# Minibinder design against a phage tail assembly chaperone-like protein

The target is a phage tail assembly chaperone-like domain-containing protein from Gammaproteobacteria.

Target sequence: METQSFAYDENDLVTQSRWAEVRAIRDAKLSGADALMNLAMDSGLETVAIAEYRQALRNIPQTYNQPDDVVWPQKPLLPQASA

Starting minibinder: QIKRLKKILSFFKSKIIYALKKMEPLEEIKDEIKEEAEENGEESVELKELLIELEEIEAILKTYVAAIVPIMKQLLKKIVEQAKKSGKSKKKKQ

Modelled complex:
């Protein structure tokens, strides 16, 4: 009786799905941040904002208790040469 | 029972369809940007940055679909087990 009510909870499955979404997004954004870091370095541009962005992404599982509360850090734009 | 199953499957189906709809135009946009980068000598930082963002979006969509499929399988397994408790095993394959 106890295990059926607790083990079969639609909200737990939806929550598991939401965390899977968060992890997928974070991992993809981390990979993109690495690519952006390489681009900035190859182009002689500043990298500090990218490193801070990367660290903010790594901290997401520690920062939020619920997947719906996650606020994604904004990806920094690389400086552009003035036209 | 079956209404509940349909509702849960519809939830996950919507997530997969949404991901697939986003992937279709993404591939076309990537091809257009690569062509423009080649025409501009492939040295534009703005175009490279855009390609990085598009690859990020593609990775999100791929990983998302891969993560949802096992959850759907787990959910379906639990629902079949619940139907068996109801004594509705006649639909199973022999």
């Amino acid at each position: 009786m106890e295990t059926q009510s607790f083990a079969y909870d639609e909200n737990d499955l939806v929550t598991q799905s939401r965390w899977a979404e968060v992890r997928a997004i974070r991992d993809a954004k981390l990979s993109g941040a690495d690519a952006l870091m390489n681009l900035a370095m190859d182009s002689g541009l500043e990298t500090v904002a990218i490193a801070e962005y990367r660290q903010a992404l790594r901290n997401i599982p520690q920062t939020y208790n619920q997947p719906d509360d996650v606020v994604w850090p904004q990806k920094p734009l690389l400086p552009q040469a003035s036209a | 029972q079956i209404k509940r199953l349909k509702k849960i499957l519809s939830f996950f189906k919507s997530k997969i369809i949404y991901a697939l709809k986003k992937m279709e135009p993404l591939e076309e946009i990537k091809d257009e940007i690569k062509e423009e980068a080649e025409e501009n000598g492939e040295e534009s930082v703005e175009l490279k940055e855009l390609l990085i963002e598009l690859e990020e979006i593609e990775a999100i969509l791929k990983t998302y679909v891969a993560a949802i499929v096992p959850i759907m399988k787990q959910l379906l397994k639990k629902i079949v087990e619940q139907a068996k408790k109801s004594g509705k095993s006649k639909k199973k394959k022999q």

All structures and outcomes here are computed, with each verdict resting on a predicted interface score rather than an experiment.

1. Arg4Asn + Lys85Leu leaves the score about level with the starting design. In the binder's first helix, Asn4 still rests against target Glu10 but cannot keep arginine's salt bridge, and binder Tyr64 loses its hydrogen bond to target Glu21. Position 85 has no steady contact either way. Neither polar link appears essential, and the starting design stays.

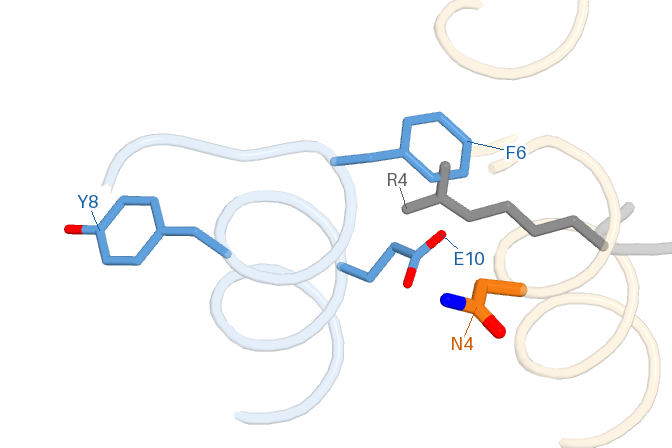
Arg4Asn beside target Phe6, Tyr8 and Glu10, with the old side chain gray, the new one orange and target residues blue. Dashes in these pictures mark polar contacts in a single prediction; the text follows the consensus of the predictions, so the two can differ.

2. Glu53Trp + Gln74Met + Lys78Pro is expected to be a weaker binder and cannot be placed confidently on the target. The original residues, all in the second helix, only graze target Lys75, Leu13 and Gln16. Proline may disrupt that helix, though the bulky tryptophan could also be responsible.

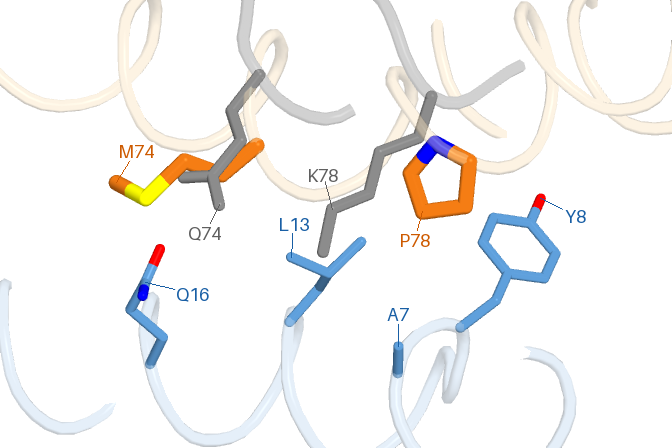
Gln74Met and Lys78Pro, overlaid on the earlier design's pose, near target Tyr8, Leu13 and Gln16.

3. Val45Ile + Ile60Ala + Lys78Met is far superior by the score and becomes the best design so far. Ile45 settles against target Leu78, which valine only brushes. Met78 packs against target Tyr8 and Leu13, a hydrophobic patch that plausibly suits it better than charged lysine. Ala60 keeps target Ile25 but gives up Ala28, and binder Tyr64 loses its hydrogen bond. Better hydrophobic packing and less crowding may both contribute.

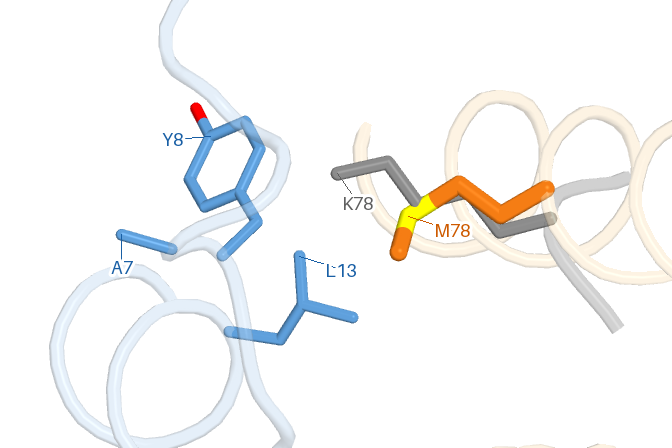
Lys78Met beside target Ala7, Tyr8 and Leu13.

4. Ile52Leu + Thr63Met is inferior by the score to mutant 3. Leu52 keeps target Ala35, Leu36 and Leu39 but loses Gly32, while Met63 extends from target Ala24 to Asp27 and Ala28. Isoleucine's branching may fit better, or methionine may crowd the target helix.

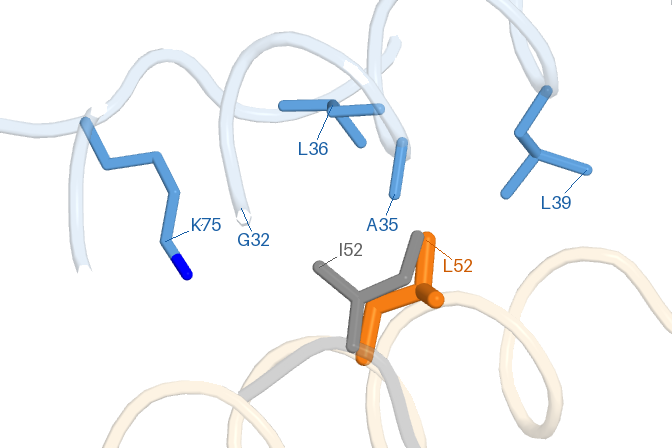
Ile52Leu among target Gly32, Ala35, Leu36 and Leu39.

5. Phe12Thr + Glu56Asp + Ala67Asn is expected to be a much weaker binder, with no reliable pose. In the best design so far, Phe12 lies against target Ser17, Glu56 forms a salt bridge with target Lys75, and Ala67 just reaches target Ala20. Aspartate keeps the charge but may be too short, and the lost ring or the added bulk at 67 could matter as much.

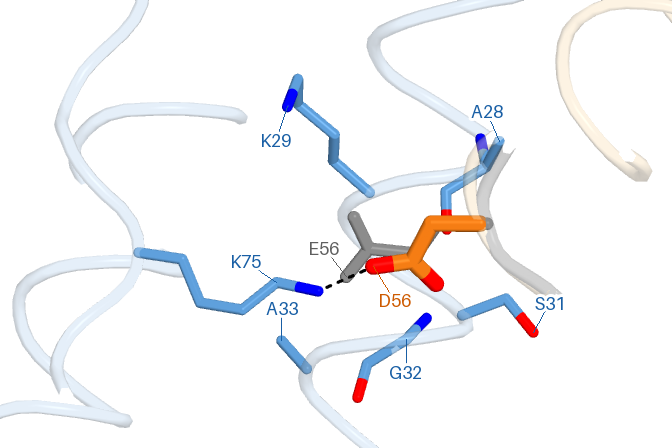
Glu56Asp near target Lys29, Gly32 and Lys75.

6. With Lys15Asn + Ile45Val + Ile68Asn, the design is inferior by the score. Asn15 gives up the salt bridge to target Glu21, Val45 still meets target Leu78, and Asn68 trades packing on target Ser17 for a hydrogen bond. The new bond may not repay the lost charge pair and hydrophobic surface.

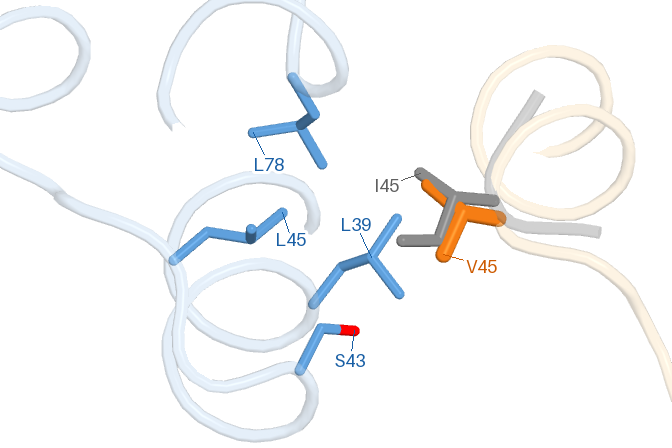
Ile45Val near target Leu39, Ser43, Leu45 and Leu78.

7. Gln1Ser + Glu49Gln + Leu75Thr is expected to be a stronger binder and replaces mutant 3. Ser1 adds a backbone hydrogen bond to target Glu10. Gln49 keeps both the packing and the backbone hydrogen bond at target Leu78 and also reaches Leu36; a neutral amide may sit more easily among leucines than a carboxylate does. Thr75 maintains the contact with target Leu13.

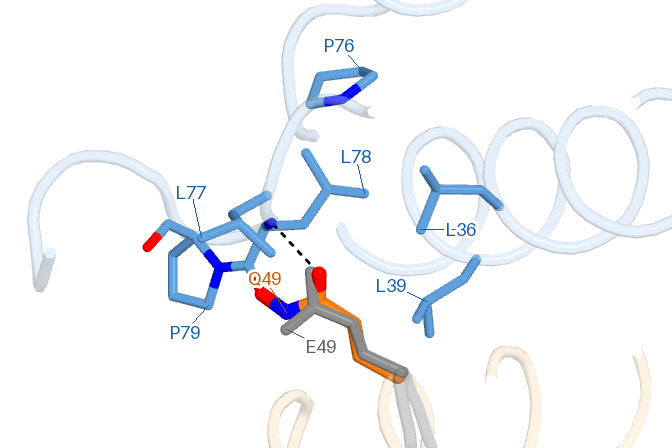
Glu49Gln beside target Leu36, Leu77 and Leu78.

8. Ile45Val + Ala67Pro + Lys85Glu is far inferior by the score, and its placement is uncertain. Before mutation, Ile45 packs against target Leu78, while Ala67 and Lys85 only skim target Ala20 and Phe6. Since mutant 6 holds a pose with Val45, suspicion falls mainly on proline, which removes a backbone hydrogen bond within the second helix.

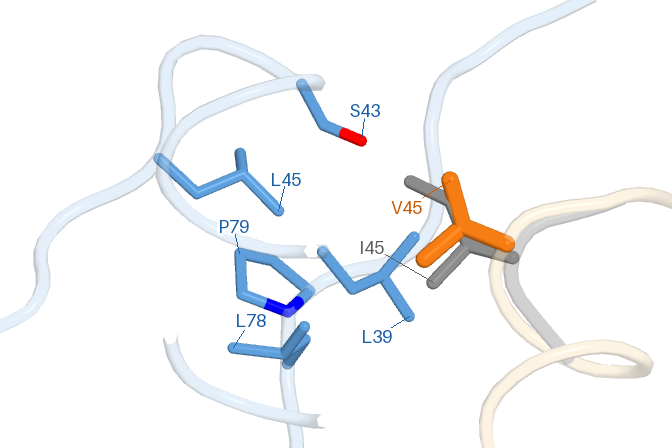
Ile45Val near target Leu39, Ser43 and Leu78.

9. Arg4Ser + Leu5Met + Ile71Thr is expected to be a far weaker binder. Ser4 loses the salt bridge and scarcely reaches target Glu10, Met5 leaves that residue, and Thr71 abandons target Gln16 and Ser17. Binder Ser1, Ile8 and Ile68 also lose contacts, although Phe11 gains target Val14. Mutant 1 tolerates losing the same salt bridge, so the wider loss of packing is the likelier cause.

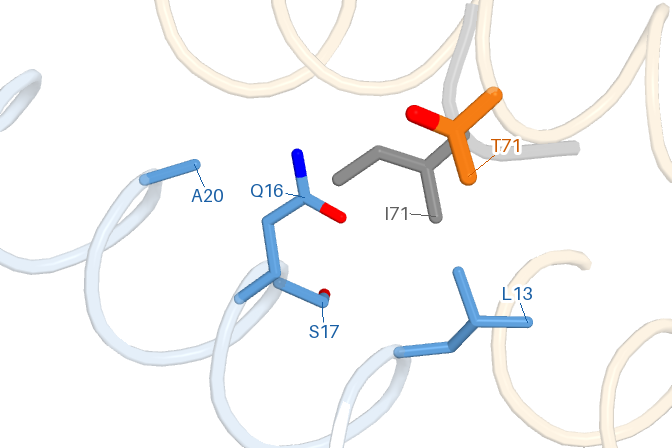
Ile71Thr near target Leu13, Gln16 and Ser17.

10. Gln49Met + Leu61Ala + Gln82Glu scores about the same, so mutant 7 stays. Met49 cannot form the hydrogen bond to the backbone of target Leu78, but it adds Leu77 to its packing on Leu36 and Leu78, perhaps an even exchange. Position 61 remains off the interface, Glu82 grazes target Phe6, and binder Ile8 gains target Leu13.

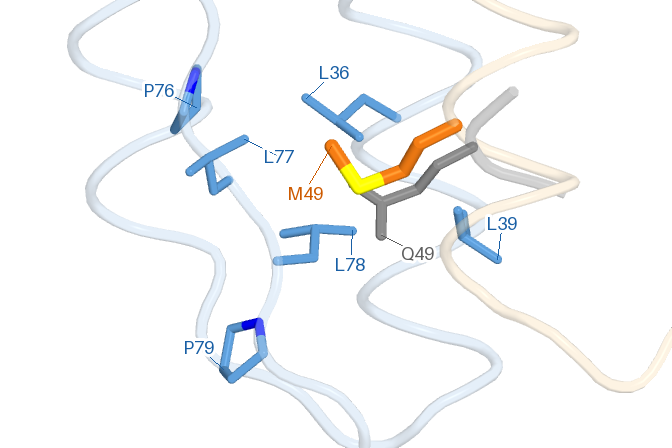
Gln49Met among target Leu36, Leu77 and Leu78.

11. Lys13Arg + Glu53Ser + Tyr64Phe is superior by the score, and all three mutations carry forward. Ser53 forms a hydrogen bond with target Lys75, which glutamate hardly reaches. Phe64 keeps the ring against target Glu21, shedding a hydroxyl that no longer bonds to it. Arg13 has no steady target contact, so the gain more plausibly comes from the other two.

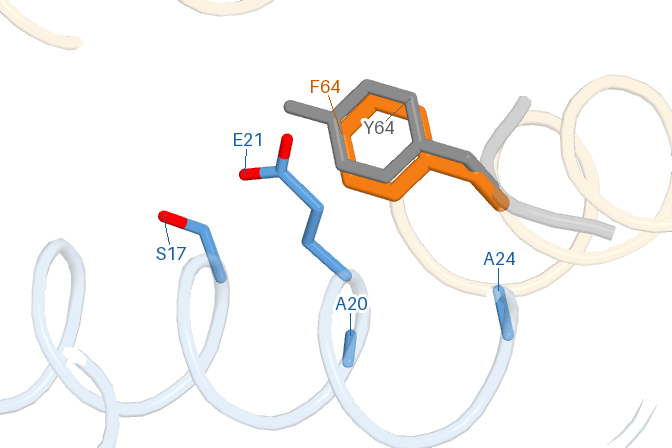
Tyr64Phe beside target Ala20 and Glu21.

12. Lys21Arg + Ile68Leu is expected to be a stronger binder again and becomes the best design so far. Position 21 has no steady target contact, and Leu68 touches target Ser17 less than isoleucine does. The contacts do not explain the gain, though leucine's greater preference for helices could play a part.

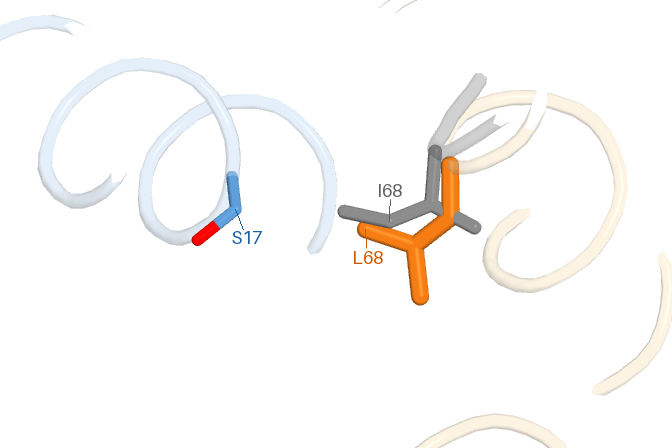
Ile68Leu beside target Ser17.

13. Ala59Leu + Met72Leu is inferior by the score. Leu59 presses against target Ala28, which alanine only brushes, while position 72 stays off the interface. The larger residue may hold the helices apart, or Leu72 may alter the binder's own packing.

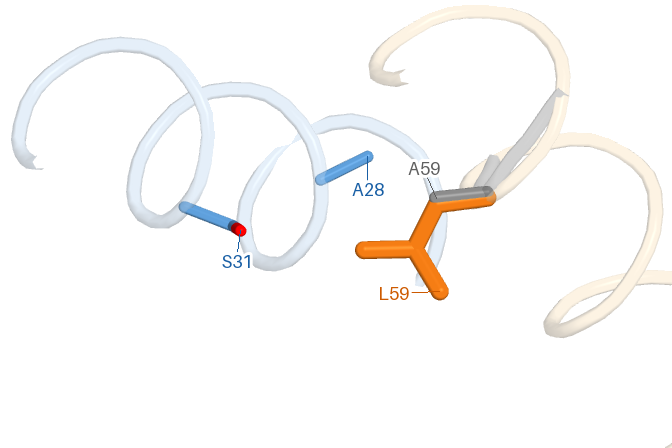
Ala59Leu near target Ala28 and Ser31.

14. Lys22Ile + Glu32Lys + Gln74Ile makes little difference to the score and is not kept. Positions 22 and 32 have no steady target contact. Gln74 grazes target Tyr8 and Leu13, and Ile74 only Leu13, so the added hydrophobic surface seems to find little to cover.

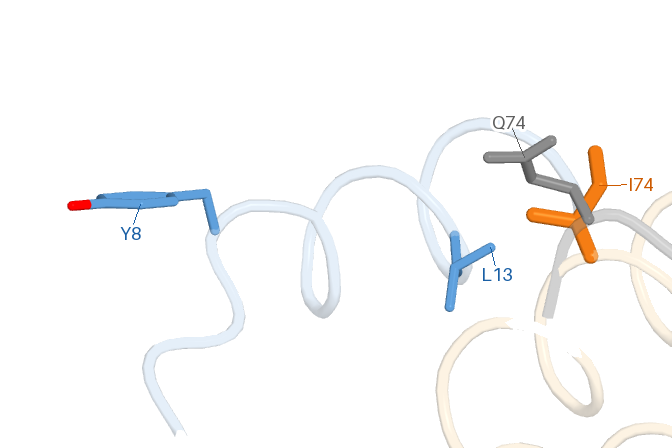
Gln74Ile near target Tyr8 and Leu13.

15. Ala60Ile + Phe64Leu is expected to be a much weaker binder. Ile60 regains target Ala28 alongside Ile25, while Leu64 keeps target Glu21 but loses Ala20. This fits a preference for a small residue at 60, as mutant 3 suggests, but losing the ring could also account for the drop.

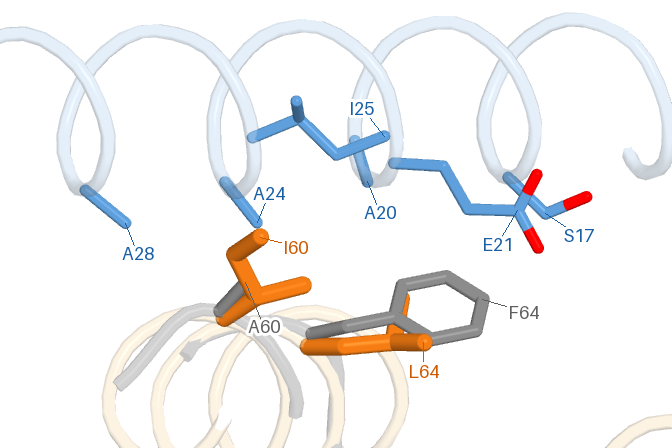
Ala60Ile and Phe64Leu along target Ala20, Glu21, Ile25 and Ala28.

16. Phe12His + Glu46Arg + Ala60Leu is far inferior by the score. His12 gains a hydrogen bond to target Ser17 but loses Leu13, and Arg46 only brushes target Gln80. Leu60 reaches target Ala28, while binder Phe64 loses target Ala20 and binder Ile8 loses target Glu10. Bulk at 60 may lift neighboring residues away, although histidine could share the blame.

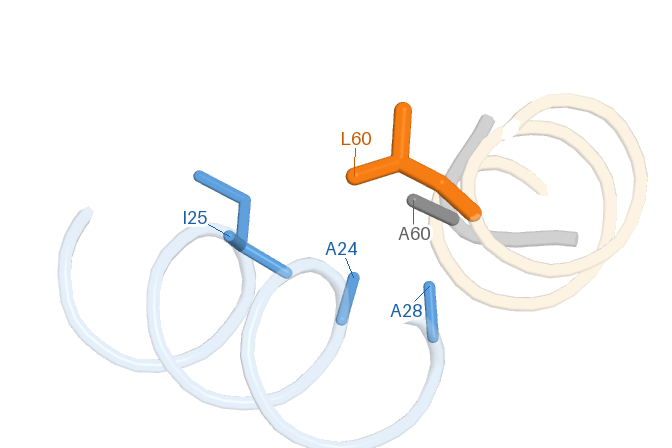
Ala60Leu beside target Ala24, Ile25 and Ala28.

17. Ile17Thr + Leu47Thr leaves the score essentially unchanged and is not kept. Neither position contacts the target steadily before or after mutation, which probably explains why these more polar residues are tolerated.

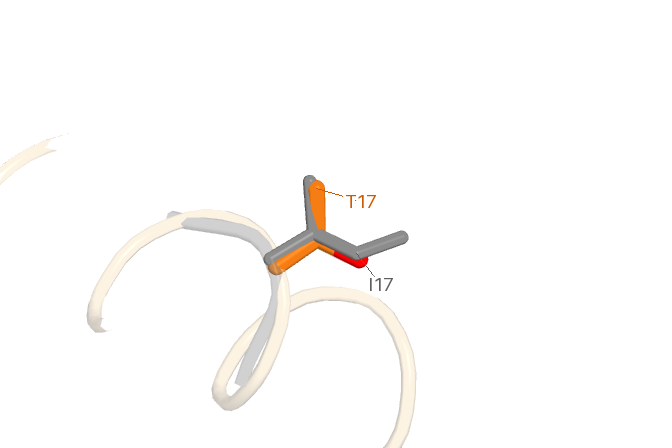
Ile17Thr, with no target residue close enough to draw.

18. Ile45Val + Glu56Tyr + Leu68Arg is expected to be a far weaker binder and has no dependable pose. In the best design so far, Ile45 packs against target Ser43 and Leu78, Glu56 pairs with target Lys29 and Lys75, and Leu68 skims target Ser17. Tyrosine removes the charge that matches both lysines, a likely cause, though arginine's bulk and charge may add to it.

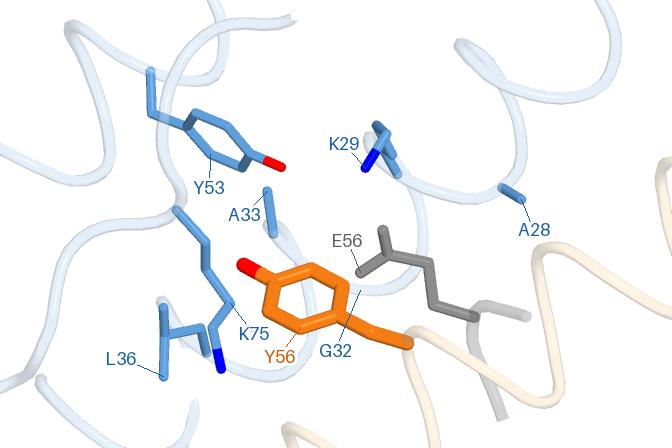
Glu56Tyr near target Ala28, Lys29 and Lys75.

The best design overall is mutant 12, which combines the mutations from mutants 3, 7, 11 and 12. It is far superior to the start by the score, and its interface is predicted with confidence.

Final sequence: SIKRLKKILSFFRSKIIYALRKMEPLEEIKDEIKEEAEENGEESIELKQLLISLEEIEAALKTFVAALVPIMKQTLKMIVEQAKKSGKSKKKKQ

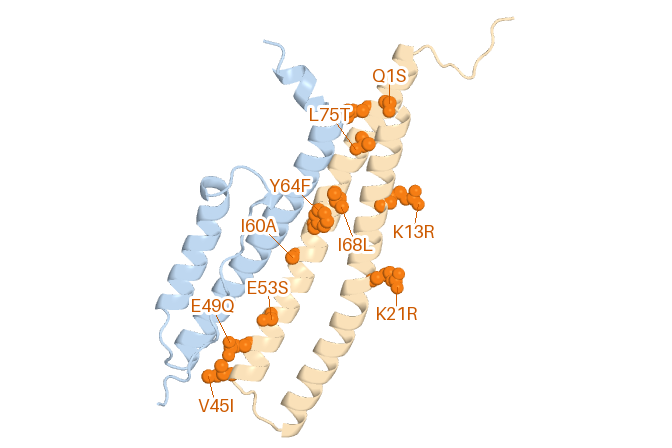
The final complex, with the target pale blue, the binder pale orange and side chains that differ from the start as orange spheres.

The predictions favor a long binder helix with hydrophobic contacts toward both ends, though every mutant combines changes and no single preference is isolated. At one end, Ile45 meets target Leu78, Gln49 or Met49 covers target Leu36 and Leu78, and Ile52 fits against target Gly32, Ala35, Leu36 and Leu39. At the other, Ile71 lies against target Gln16 and Ser17, and Met78 covers target Tyr8 and Leu13.

In between, the favored residues are Glu56 for target Lys29 and Lys75, Ser53 for a hydrogen bond to that same Lys75, small alanines at 59 and 60, and an aromatic ring at 64 over target Ala20 and Glu21. From the binder's N-terminus and first helix, Ser1, Arg4, Leu5 and Ile8 gather around target Glu10, Phe12 covers target Leu13 and Ser17, and Lys15 pairs with target Glu21.

The predictions disfavor proline in the second helix, replacing Glu56, larger residues at 59, 60 or 63, and polar residues at 12, 68 or 71. Extra contacts alone do not make a better design here, particularly where added bulk faces target Ala28.